# Minibinder design against the exodeoxyribonuclease 7 small subunit

Target, exodeoxyribonuclease 7 small subunit: MTDQNQETAQDQVAGEPEIGYEQARDELVEVVRRLESGGTSLAETMTLWERGEKLAAICQTWLDGARRRIEDARAASENINDNTDRQA

Starting binder: SNVSPKLARILIIIQVALEDKGKYDLAEKALEIASGDVENPEEVLEELIEALGDKEERFYNFFKDDAEDDPDVKKLIEIFEKVLKKQKQ

Structure prediction before any mutation:
Amino acid sequence: MTDQNQETAQDQVAGEPEIGYEQARDELVEVVRRLESGGTSLAETMTLWERGEKLAAICQTWLDGARRRIEDARAASENINDNTDRQA
Amino acid sequence: SNVSPKLARILIIIQVALEDKGKYDLAEKALEIASGDVENPEEVLEELIEALGDKEERFYNFFKDDAEDDPDVKKLIEIFEKVLKKQKQ
């Protein structure tokens, strides 16, 4: 068994979440509803909590990526406006 | 960032709970704190927790283990305890 040579077969790379923000949020809504209901056993509660944390981490990754892209675009705009000699 | 990753994840969970309760303004504030753009979040955090209603004990139990190594989460847990005492005493 060899390593994957197909880079195009998976558009998901390390560091990018496996599902999108809205899907993760929607699944998190369902997890939270069940955790709030109080009808779950201790074991089910622990399983739901683990899933909720994973879903929240996915949401966080998308939000952090979006914030980073906005900050990069703002910084690029300010460089153009200032026209500093930092350009090569 | 201004906010630890653990606190940010907890706030996303709280945001989802608040949206499900129809408390959209507070849910948006939870995301603003999670993004690290709020300087003094403690008063807003108390409002968020109070808006969870009588269910905050379940959230408290889920989050309290994360407080042991995270001062931001520890502050949130203390606010949970304050709200729980006011509503259930």
């Amino acid at each position: 068994m060899t390593d994957q040579n197909q880079e195009t077969a998976q558009d998901q790379v390390a560091g990018e979440p496996e599902i999108g923000y809205e899907q993760a949020r929607d699944e998190l809504v369902e997890v939270v509803r069940r955790l709030e209901s109080g009808g779950t056993s201790l074991a089910e509660t622990m399983t739901l909590w683990e899933r909720g944390e994973k879903l929240a981490a996915i949401c966080q990754t998308w939000l952090d990526g979006a914030r980073r892209r906005i900050e990069d675009a703002r910084a690029a705009s300010e460089n153009i406006n200032d026209n500093t000699d930092r350009q090569a | 960032s201004n906010v630890s990753p653990k606190l940010a994840r907890i706030l996303i969970i709280i945001q989802v709970a608040l949206e499900d309760k129809g408390k959209y303004d507070l849910a948006e504030k939870a995301l603003e704190i999670a993004s690290g753009d709020v300087e003094n979040p403690e008063e807003v955090l108390e409002e968020l927790i109070e808006a969870l209603g009588d269910k905050e004990e379940r959230f408290y139990n889920f989050f309290k283990d994360d407080a042991e190594d995270d001062p931001d989460v520890k502050k949130l847990i203390e606010i949970f305890e304050k709200v729980l005492k006011k509503q259930k005493q």

All structures and effects described here are computed rather than measured, so real binding may differ.

## Trial 1

With p.Ala17Val, p.Ser35Leu, p.Phe62Leu and p.Asp66Met, the binder is predicted to bind about as well as the starting design, which remains the reference. Val17 settles against target Val32, and Met66 replaces an acid lying near target Glu53 with a side chain that packs on Glu53 and Trp49. However, Leu62 keeps only Trp49 among the phenylalanine's target partners, and binder Leu35 exchanges a hydrogen bond to the target's Arg67 for contact with its Leu63. These gains and losses may cancel.

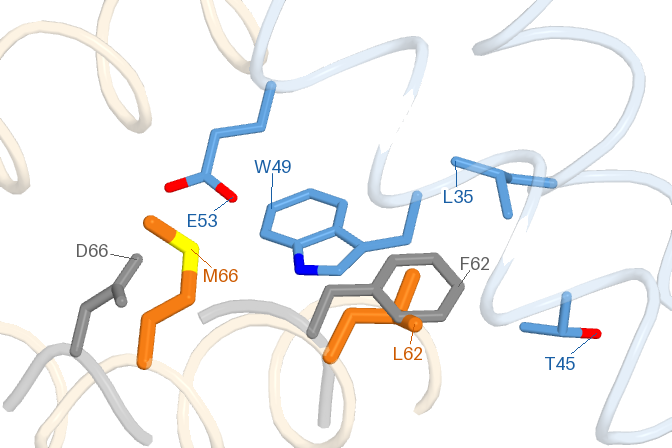
The p.Phe62Leu and p.Asp66Met sites near target Leu35, Thr45, Trp49 and Glu53, with old side chains gray, new ones orange and target residues blue. Throughout, dashed lines are the polar contacts of just the one model drawn; the text goes by what most predictions agree on, which may be fewer bonds.

## Trial 2

The mutations p.Val16Ile, p.Asp20Pro and p.Leu31Ala give a design predicted to bind more weakly, and are dropped. Ile16 keeps the valine's contacts with target Leu28, Val29 and Val32 and also reaches Arg25. Pro20 loses the salt bridge to target Arg33, and Ala31 a faint contact with target Leu63. Proline also lacks the backbone amide hydrogen that helices rely on, so it may unsettle helix 1.

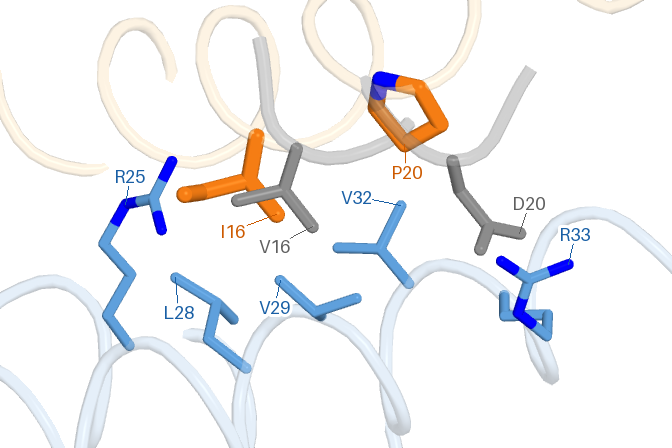
Mutations p.Val16Ile and p.Asp20Pro beside target Arg25, Leu28, Val29, Val32 and Arg33.

## Trial 3

Combining p.Asp37Glu with p.Phe59Leu leaves the binder predicted to bind far worse, so the reference stands. In the reference, the binder's loop residue Asp37 pairs with target Arg67, while its Phe59 rests on target Val32 and Glu36. The mutant cannot be placed reliably on the target, so there are no new contacts to explain the loss.

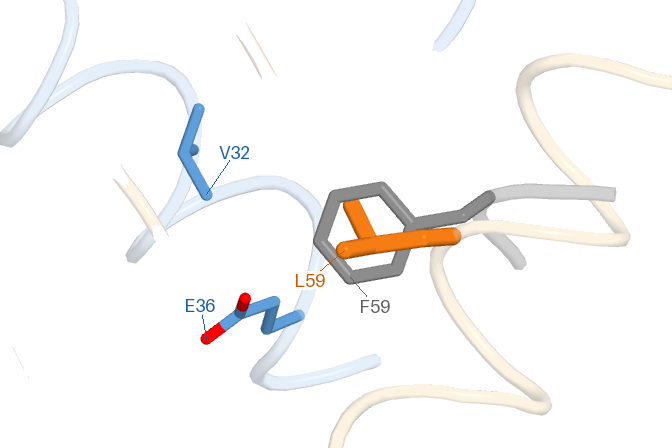
The p.Phe59Leu site with target Val32 and Glu36.

## Trial 4

A binder carrying p.Ser35Gln and p.Phe62Leu is predicted to bind more tightly and becomes the reference. Gln35 only grazes target Leu63 and Arg67, without the earlier hydrogen bond to Arg67. Leu62, in helix 4, holds on to target Leu35 and Trp49 but releases Thr45. The contacts do not explain the gain, though the smaller leucine may sit more comfortably on this hydrophobic surface.

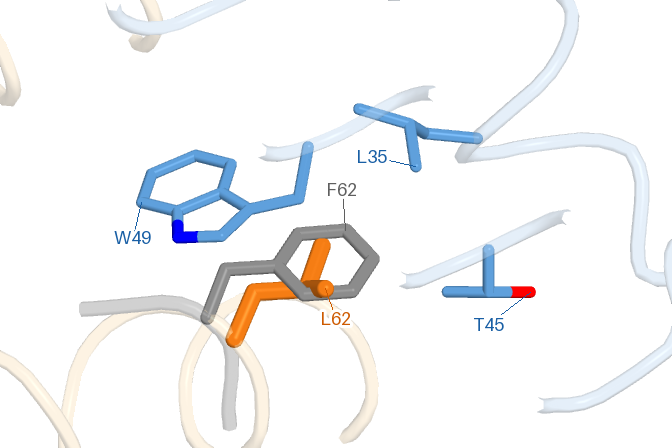
Mutation p.Phe62Leu next to target Leu35, Thr45 and Trp49.

## Trial 5

After p.Gln15His, p.Asp37Leu, p.Leu62Lys and p.Asp66Lys, the design is predicted to bind worse and is set aside. Both lysines form salt bridges with target Glu53, and His15 hydrogen bonds to target Arg25. In exchange, position 62 loses target Leu35, Leu37 cannot pair with target Arg67, and binder Lys21 parts from target Glu36. Exposed salt bridges compete with water, so the new ones may not repay these losses.

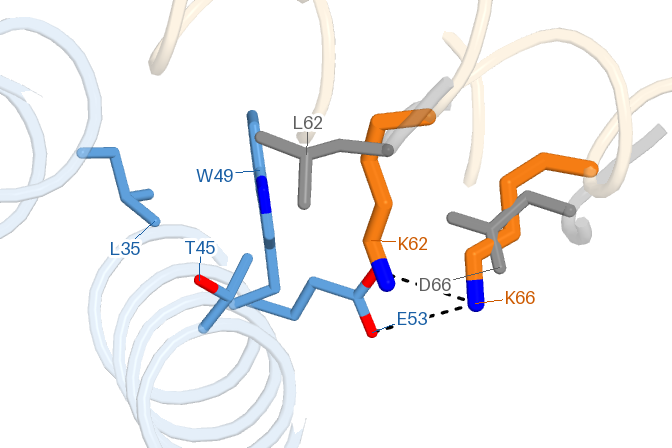
Mutations p.Leu62Lys and p.Asp66Lys among target Leu35, Thr45, Trp49 and Glu53.

## Trial 6

Together, p.Glu19Ile, p.Gln35Leu and p.Leu62Phe yield a binder predicted to bind much more weakly, and none is kept. Ile19 gives up the glutamate's salt bridge to target Arg25 and scarcely reaches that residue. Phe62 meets the same target residues as the leucine, Leu35 and Trp49, while binder Leu35 packs on target Leu63 and Arg67. The lost charge pair is a plausible cause, but these mutations also undo both changes from trial 4.

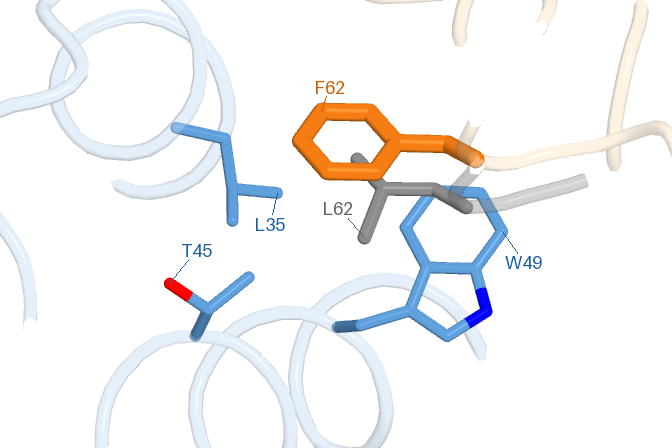
The p.Leu62Phe site facing target Leu35, Thr45 and Trp49.

## Trial 7

Introducing p.Gln15Tyr and p.Gln35Trp leaves predicted binding essentially unchanged, and the reference is retained. Where the glutamine made only light contact, Trp35 lies against target Leu63 and Arg67 and hydrogen bonds to Asp64. Tyr15 merely brushes the target. Meanwhile binder Arg9, Ile12 and Val16 lose some packing, so the large ring may redistribute contact more than add to it.

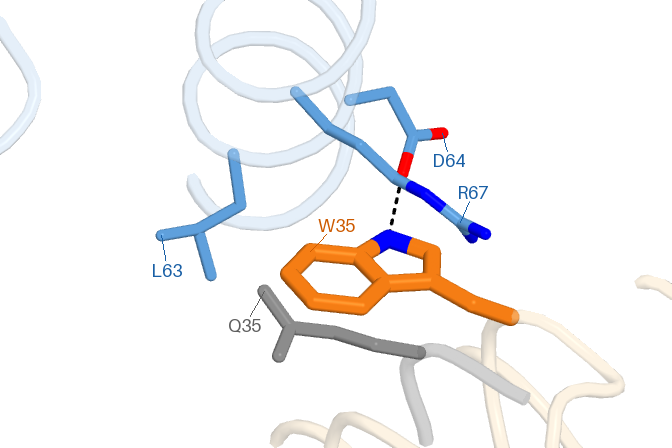
Mutation p.Gln35Trp alongside target Leu63, Asp64 and Arg67.

## Trial 8

The pair p.Asp37Gln and p.Phe63Glu produces a design predicted to bind far more weakly, which is discarded. Neutral Gln37 cannot preserve the salt bridge with target Arg67. Glu63 still touches target Trp49, but puts a charge where an aromatic ring met the indole. Shielding that charge from water is probably costly, although either mutation could be responsible.

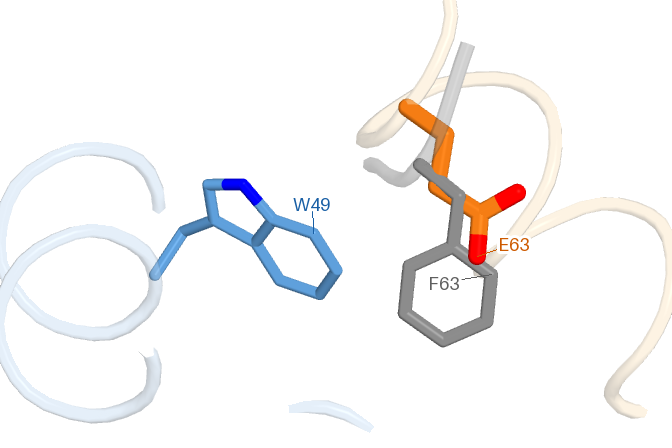
The p.Phe63Glu site against target Trp49.

## Trial 9

With p.Asp20Arg, p.Arg58Lys and p.Phe59Trp, the binder is predicted to bind better, and all three enter the reference. Asp20 paired with target Arg33 but sat near the like charge of Glu36. Arg20 instead forms a salt bridge with that glutamate and lays its long side chain along target Val32 and Arg33. Trp59 extends the phenylalanine's contact with target Glu36 to Val32 and Leu35, and adds a hydrogen bond to Glu36. Lys58 packs less than the arginine but keeps its hydrogen bond to the backbone of target Leu35. Better complementarity around the glutamate likely contributes.

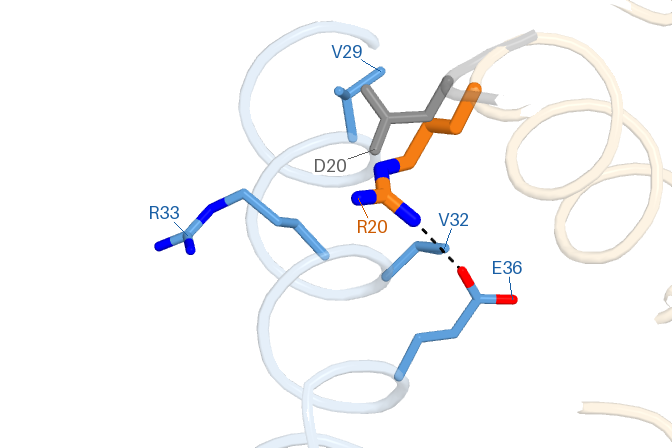
Mutation p.Asp20Arg with target Val29, Val32, Arg33 and Glu36.

## Trial 10

Adding p.Ile10Leu, p.Gln15Ser, p.Val16Ala and p.Asp66Phe gives a design predicted to bind more tightly, and it takes over as the reference. Leu10 reaches target Trp49, where the isoleucine had no stable contact. Ser15 hydrogen bonds to target Arg25, which the glutamine only skimmed. Ala16 keeps target Leu28 and Val29 while giving up Val32, and its small size may let helix 1 approach more closely. Phe66 removes an acid from beside target Glu53 and covers the target's Leu42, Thr45, Met46 and Trp49. The gain cannot be assigned to any one mutation.

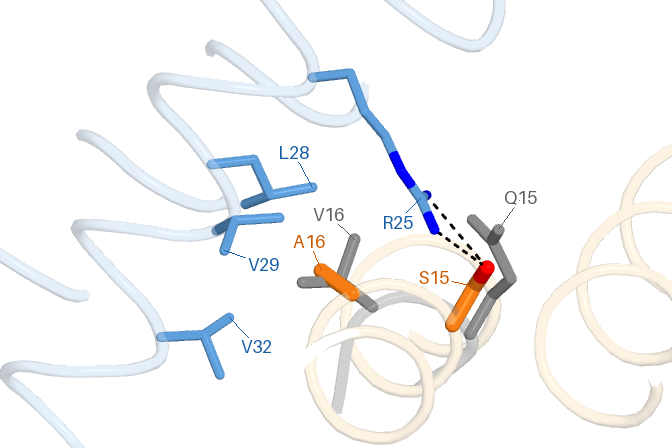
Mutations p.Val16Ala and p.Gln15Ser near target Arg25, Leu28, Val29 and Val32.

## Trial 11

The set p.Ile13Val, p.Ala16Asn, p.Asp37Glu and p.Phe66Glu makes a binder predicted to bind much worse, and is not carried forward. Val13 packs on target Trp49 in place of the isoleucine's scattered light contacts. Asn16 hydrogen bonds to the target backbone, but brings a polar amide among target Leu28, Val29 and Val32, and binder Ser15 loses its backbone hydrogen bond to target Arg25. Glu66 trades hydrophobic packing for likely repulsion from target Glu53. Glu37 misses target Arg67 despite retaining its charge, suggesting that length matters for this salt bridge.

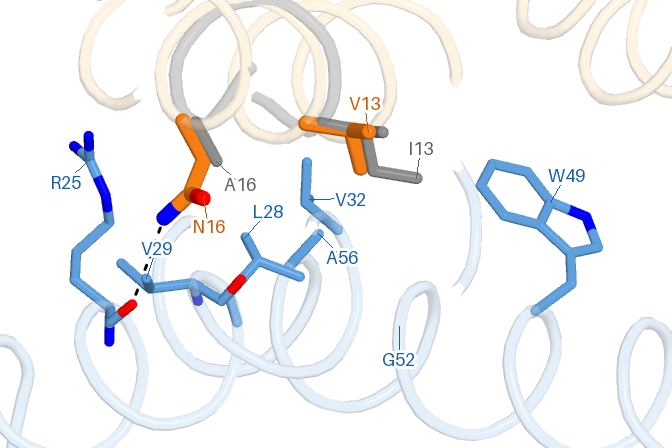
Mutations p.Ala16Asn and p.Ile13Val amid target Arg25, Leu28, Val29, Val32, Trp49 and Ala56.

## Trial 12

Carrying p.Leu10Val, p.Ala17Lys, p.Lys55Arg and p.Leu62Met, the design is predicted to bind more weakly, so the reference stays. Lys17 gains a salt bridge with target Glu36, Arg55 reproduces the lysine's contacts, and Met62 touches target Trp49 as well as Leu35. The shorter Val10, however, no longer reaches that tryptophan, and binder Phe66 slips off target Leu42, Thr45 and Met46. This rearranged packing may outweigh the added charge pair.

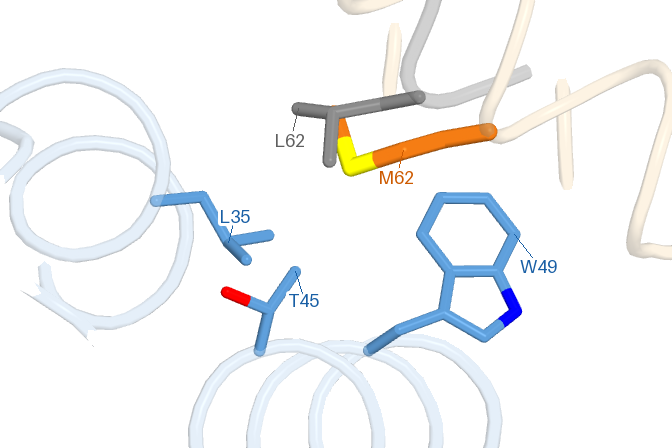
The p.Leu62Met site beside target Leu35, Thr45 and Trp49.

## Trial 13

When p.Lys58Ala is joined by p.Trp59Tyr, the binder is predicted to bind worse, and neither is adopted. Ala58 gives up only the lysine's glancing contacts. Tyr59 still hydrogen bonds to target Glu36, but its smaller ring leaves Val32 and Leu35, and binder Phe66 loses target Leu42 and Thr45. The tryptophan therefore seems to offer useful hydrophobic coverage beyond its hydrogen bond.

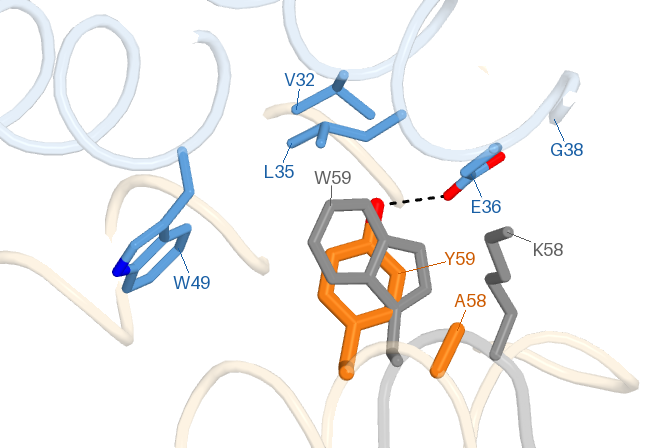
Mutations p.Trp59Tyr and p.Lys58Ala with target Val32, Leu35, Glu36, Gly38 and Trp49.

## Trial 14

A design with p.Ile13Asn, p.Arg20Phe, p.Gln35Val and p.Leu62Phe is predicted to bind far worse and is dropped. Phe20 packs on target Val32, Arg33 and Glu36 but cannot replace the arginine's salt bridge. Asn13 sets a polar group near largely nonpolar target residues, while Val35 preserves the glutamine's contacts. Phe62 adds target Trp49, yet binder Leu10 loses that residue and binder Trp59 loses target Leu35. The bulkier ring may crowd its neighbours, though its effect is not isolated.

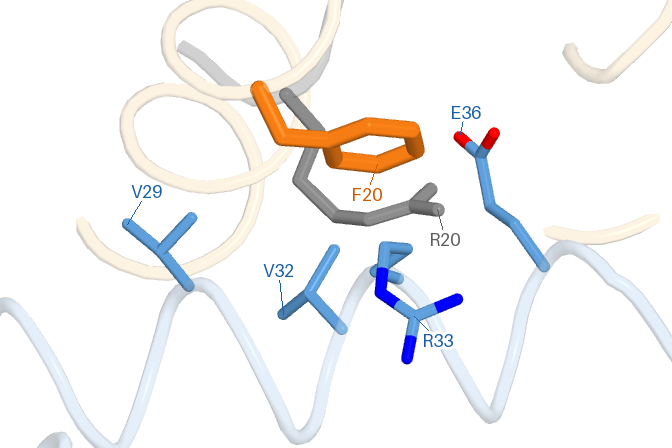
Mutation p.Arg20Phe near target Val29, Val32, Arg33 and Glu36, with the old binder superimposed on the new pose.

## Trial 15

With p.Leu10Phe, p.Asp37Tyr and p.Phe66Asp, the binder is predicted to bind about as tightly as the reference, which is kept. Phe10 maintains contact with target Trp49, and Tyr37 packs on target Arg67 instead of forming a salt bridge. Asp66 abandons target Leu42, Thr45 and Met46 and lies near Glu53, but hydrogen bonds to Trp49. Binder Ile13 and Trp59 also gain contact with that tryptophan, perhaps compensating. Neither Asp37 nor Phe66 appears indispensable.

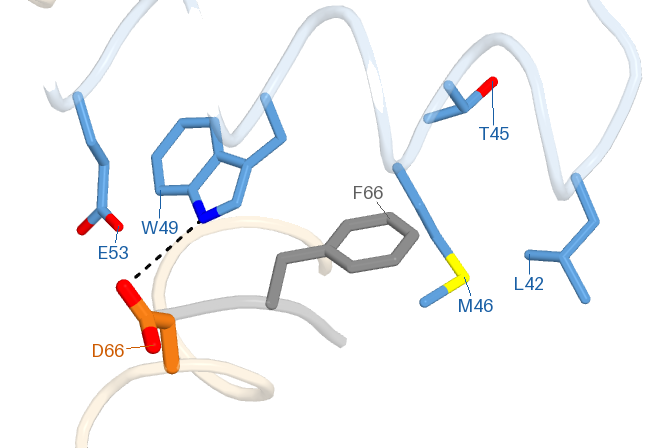
The p.Phe66Asp site with target Leu42, Thr45, Met46, Trp49 and Glu53.

## Trial 16

Pairing p.Gln35Glu with p.Lys55Leu makes no appreciable difference to predicted binding, and the reference is unchanged. Glu35 forms a salt bridge with target Arg67, replacing the glutamine's backbone hydrogen bond to it and packing on target Leu63. Leu55 still rests on target Glu36 but loses the hydrogen bond to its backbone. These exchanges may balance, or both positions may be tolerant.

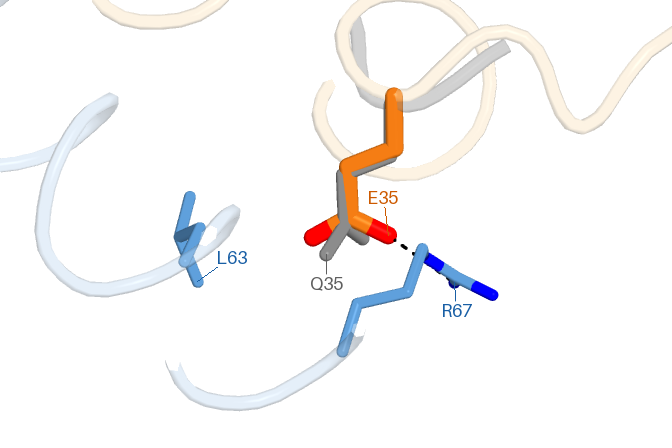
Mutation p.Gln35Glu next to target Leu63 and Arg67.

## The resulting design

The best design combines the mutations of trials 4, 9 and 10. It has a confidently modelled interface and is predicted to bind far more tightly than the starting binder.

Its sequence: SNVSPKLARLLIIISAALERKGKYDLAEKALEIAQGDVENPEEVLEELIEALGDKEEKWYNLFKDFAEDDPDVKKLIEIFEKVLKKQKQ

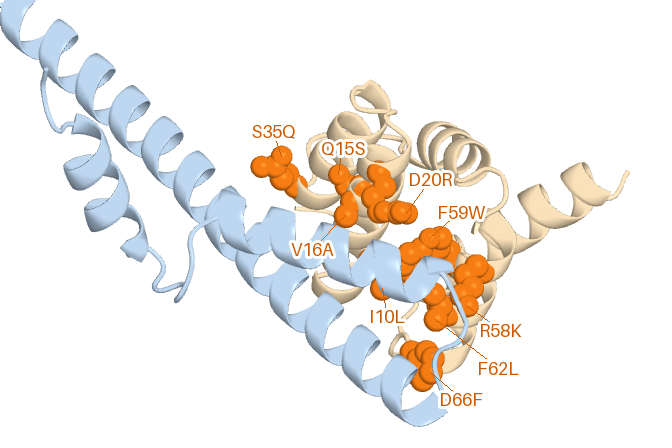
The whole final complex, with the target pale blue, the binder pale orange and side chains that differ from the start as orange spheres.

## What the target wants

Binder helices 1 and 4 carry most of the interface, and the predictions favor nonpolar side chains over the target's hydrophobic surface. Binder Leu10, Phe63 and Phe66 surround target Trp49, although positions 10 and 66 allow alternatives. Binder Ile12 rests on target Ala56, Cys59 and Gln60, a small Ala16 fits against target Leu28 and Val29, and Leu62 meets target Leu35. The large Trp59 both covers target Val32 and Leu35 and donates a hydrogen bond to Glu36.

Around this surface, the predictions favor matched polar partners: binder Ser15 and Glu19 for target Arg25, binder Arg20 for target Glu36, and a short acid at position 37, or possibly tyrosine, for target Arg67. Position 35 accepts varied chemistry.

Because mutations were always combined, the cautions are inferences. The predictions argue against proline in helix 1, asparagine at binder positions 13 or 16, glutamate at 37, 63 or 66, smaller side chains at 59, a return to phenylalanine at 62, and removing the charges at 19 or 20. New salt bridges bring no predicted advantage in the designs that lose hydrophobic packing along the way.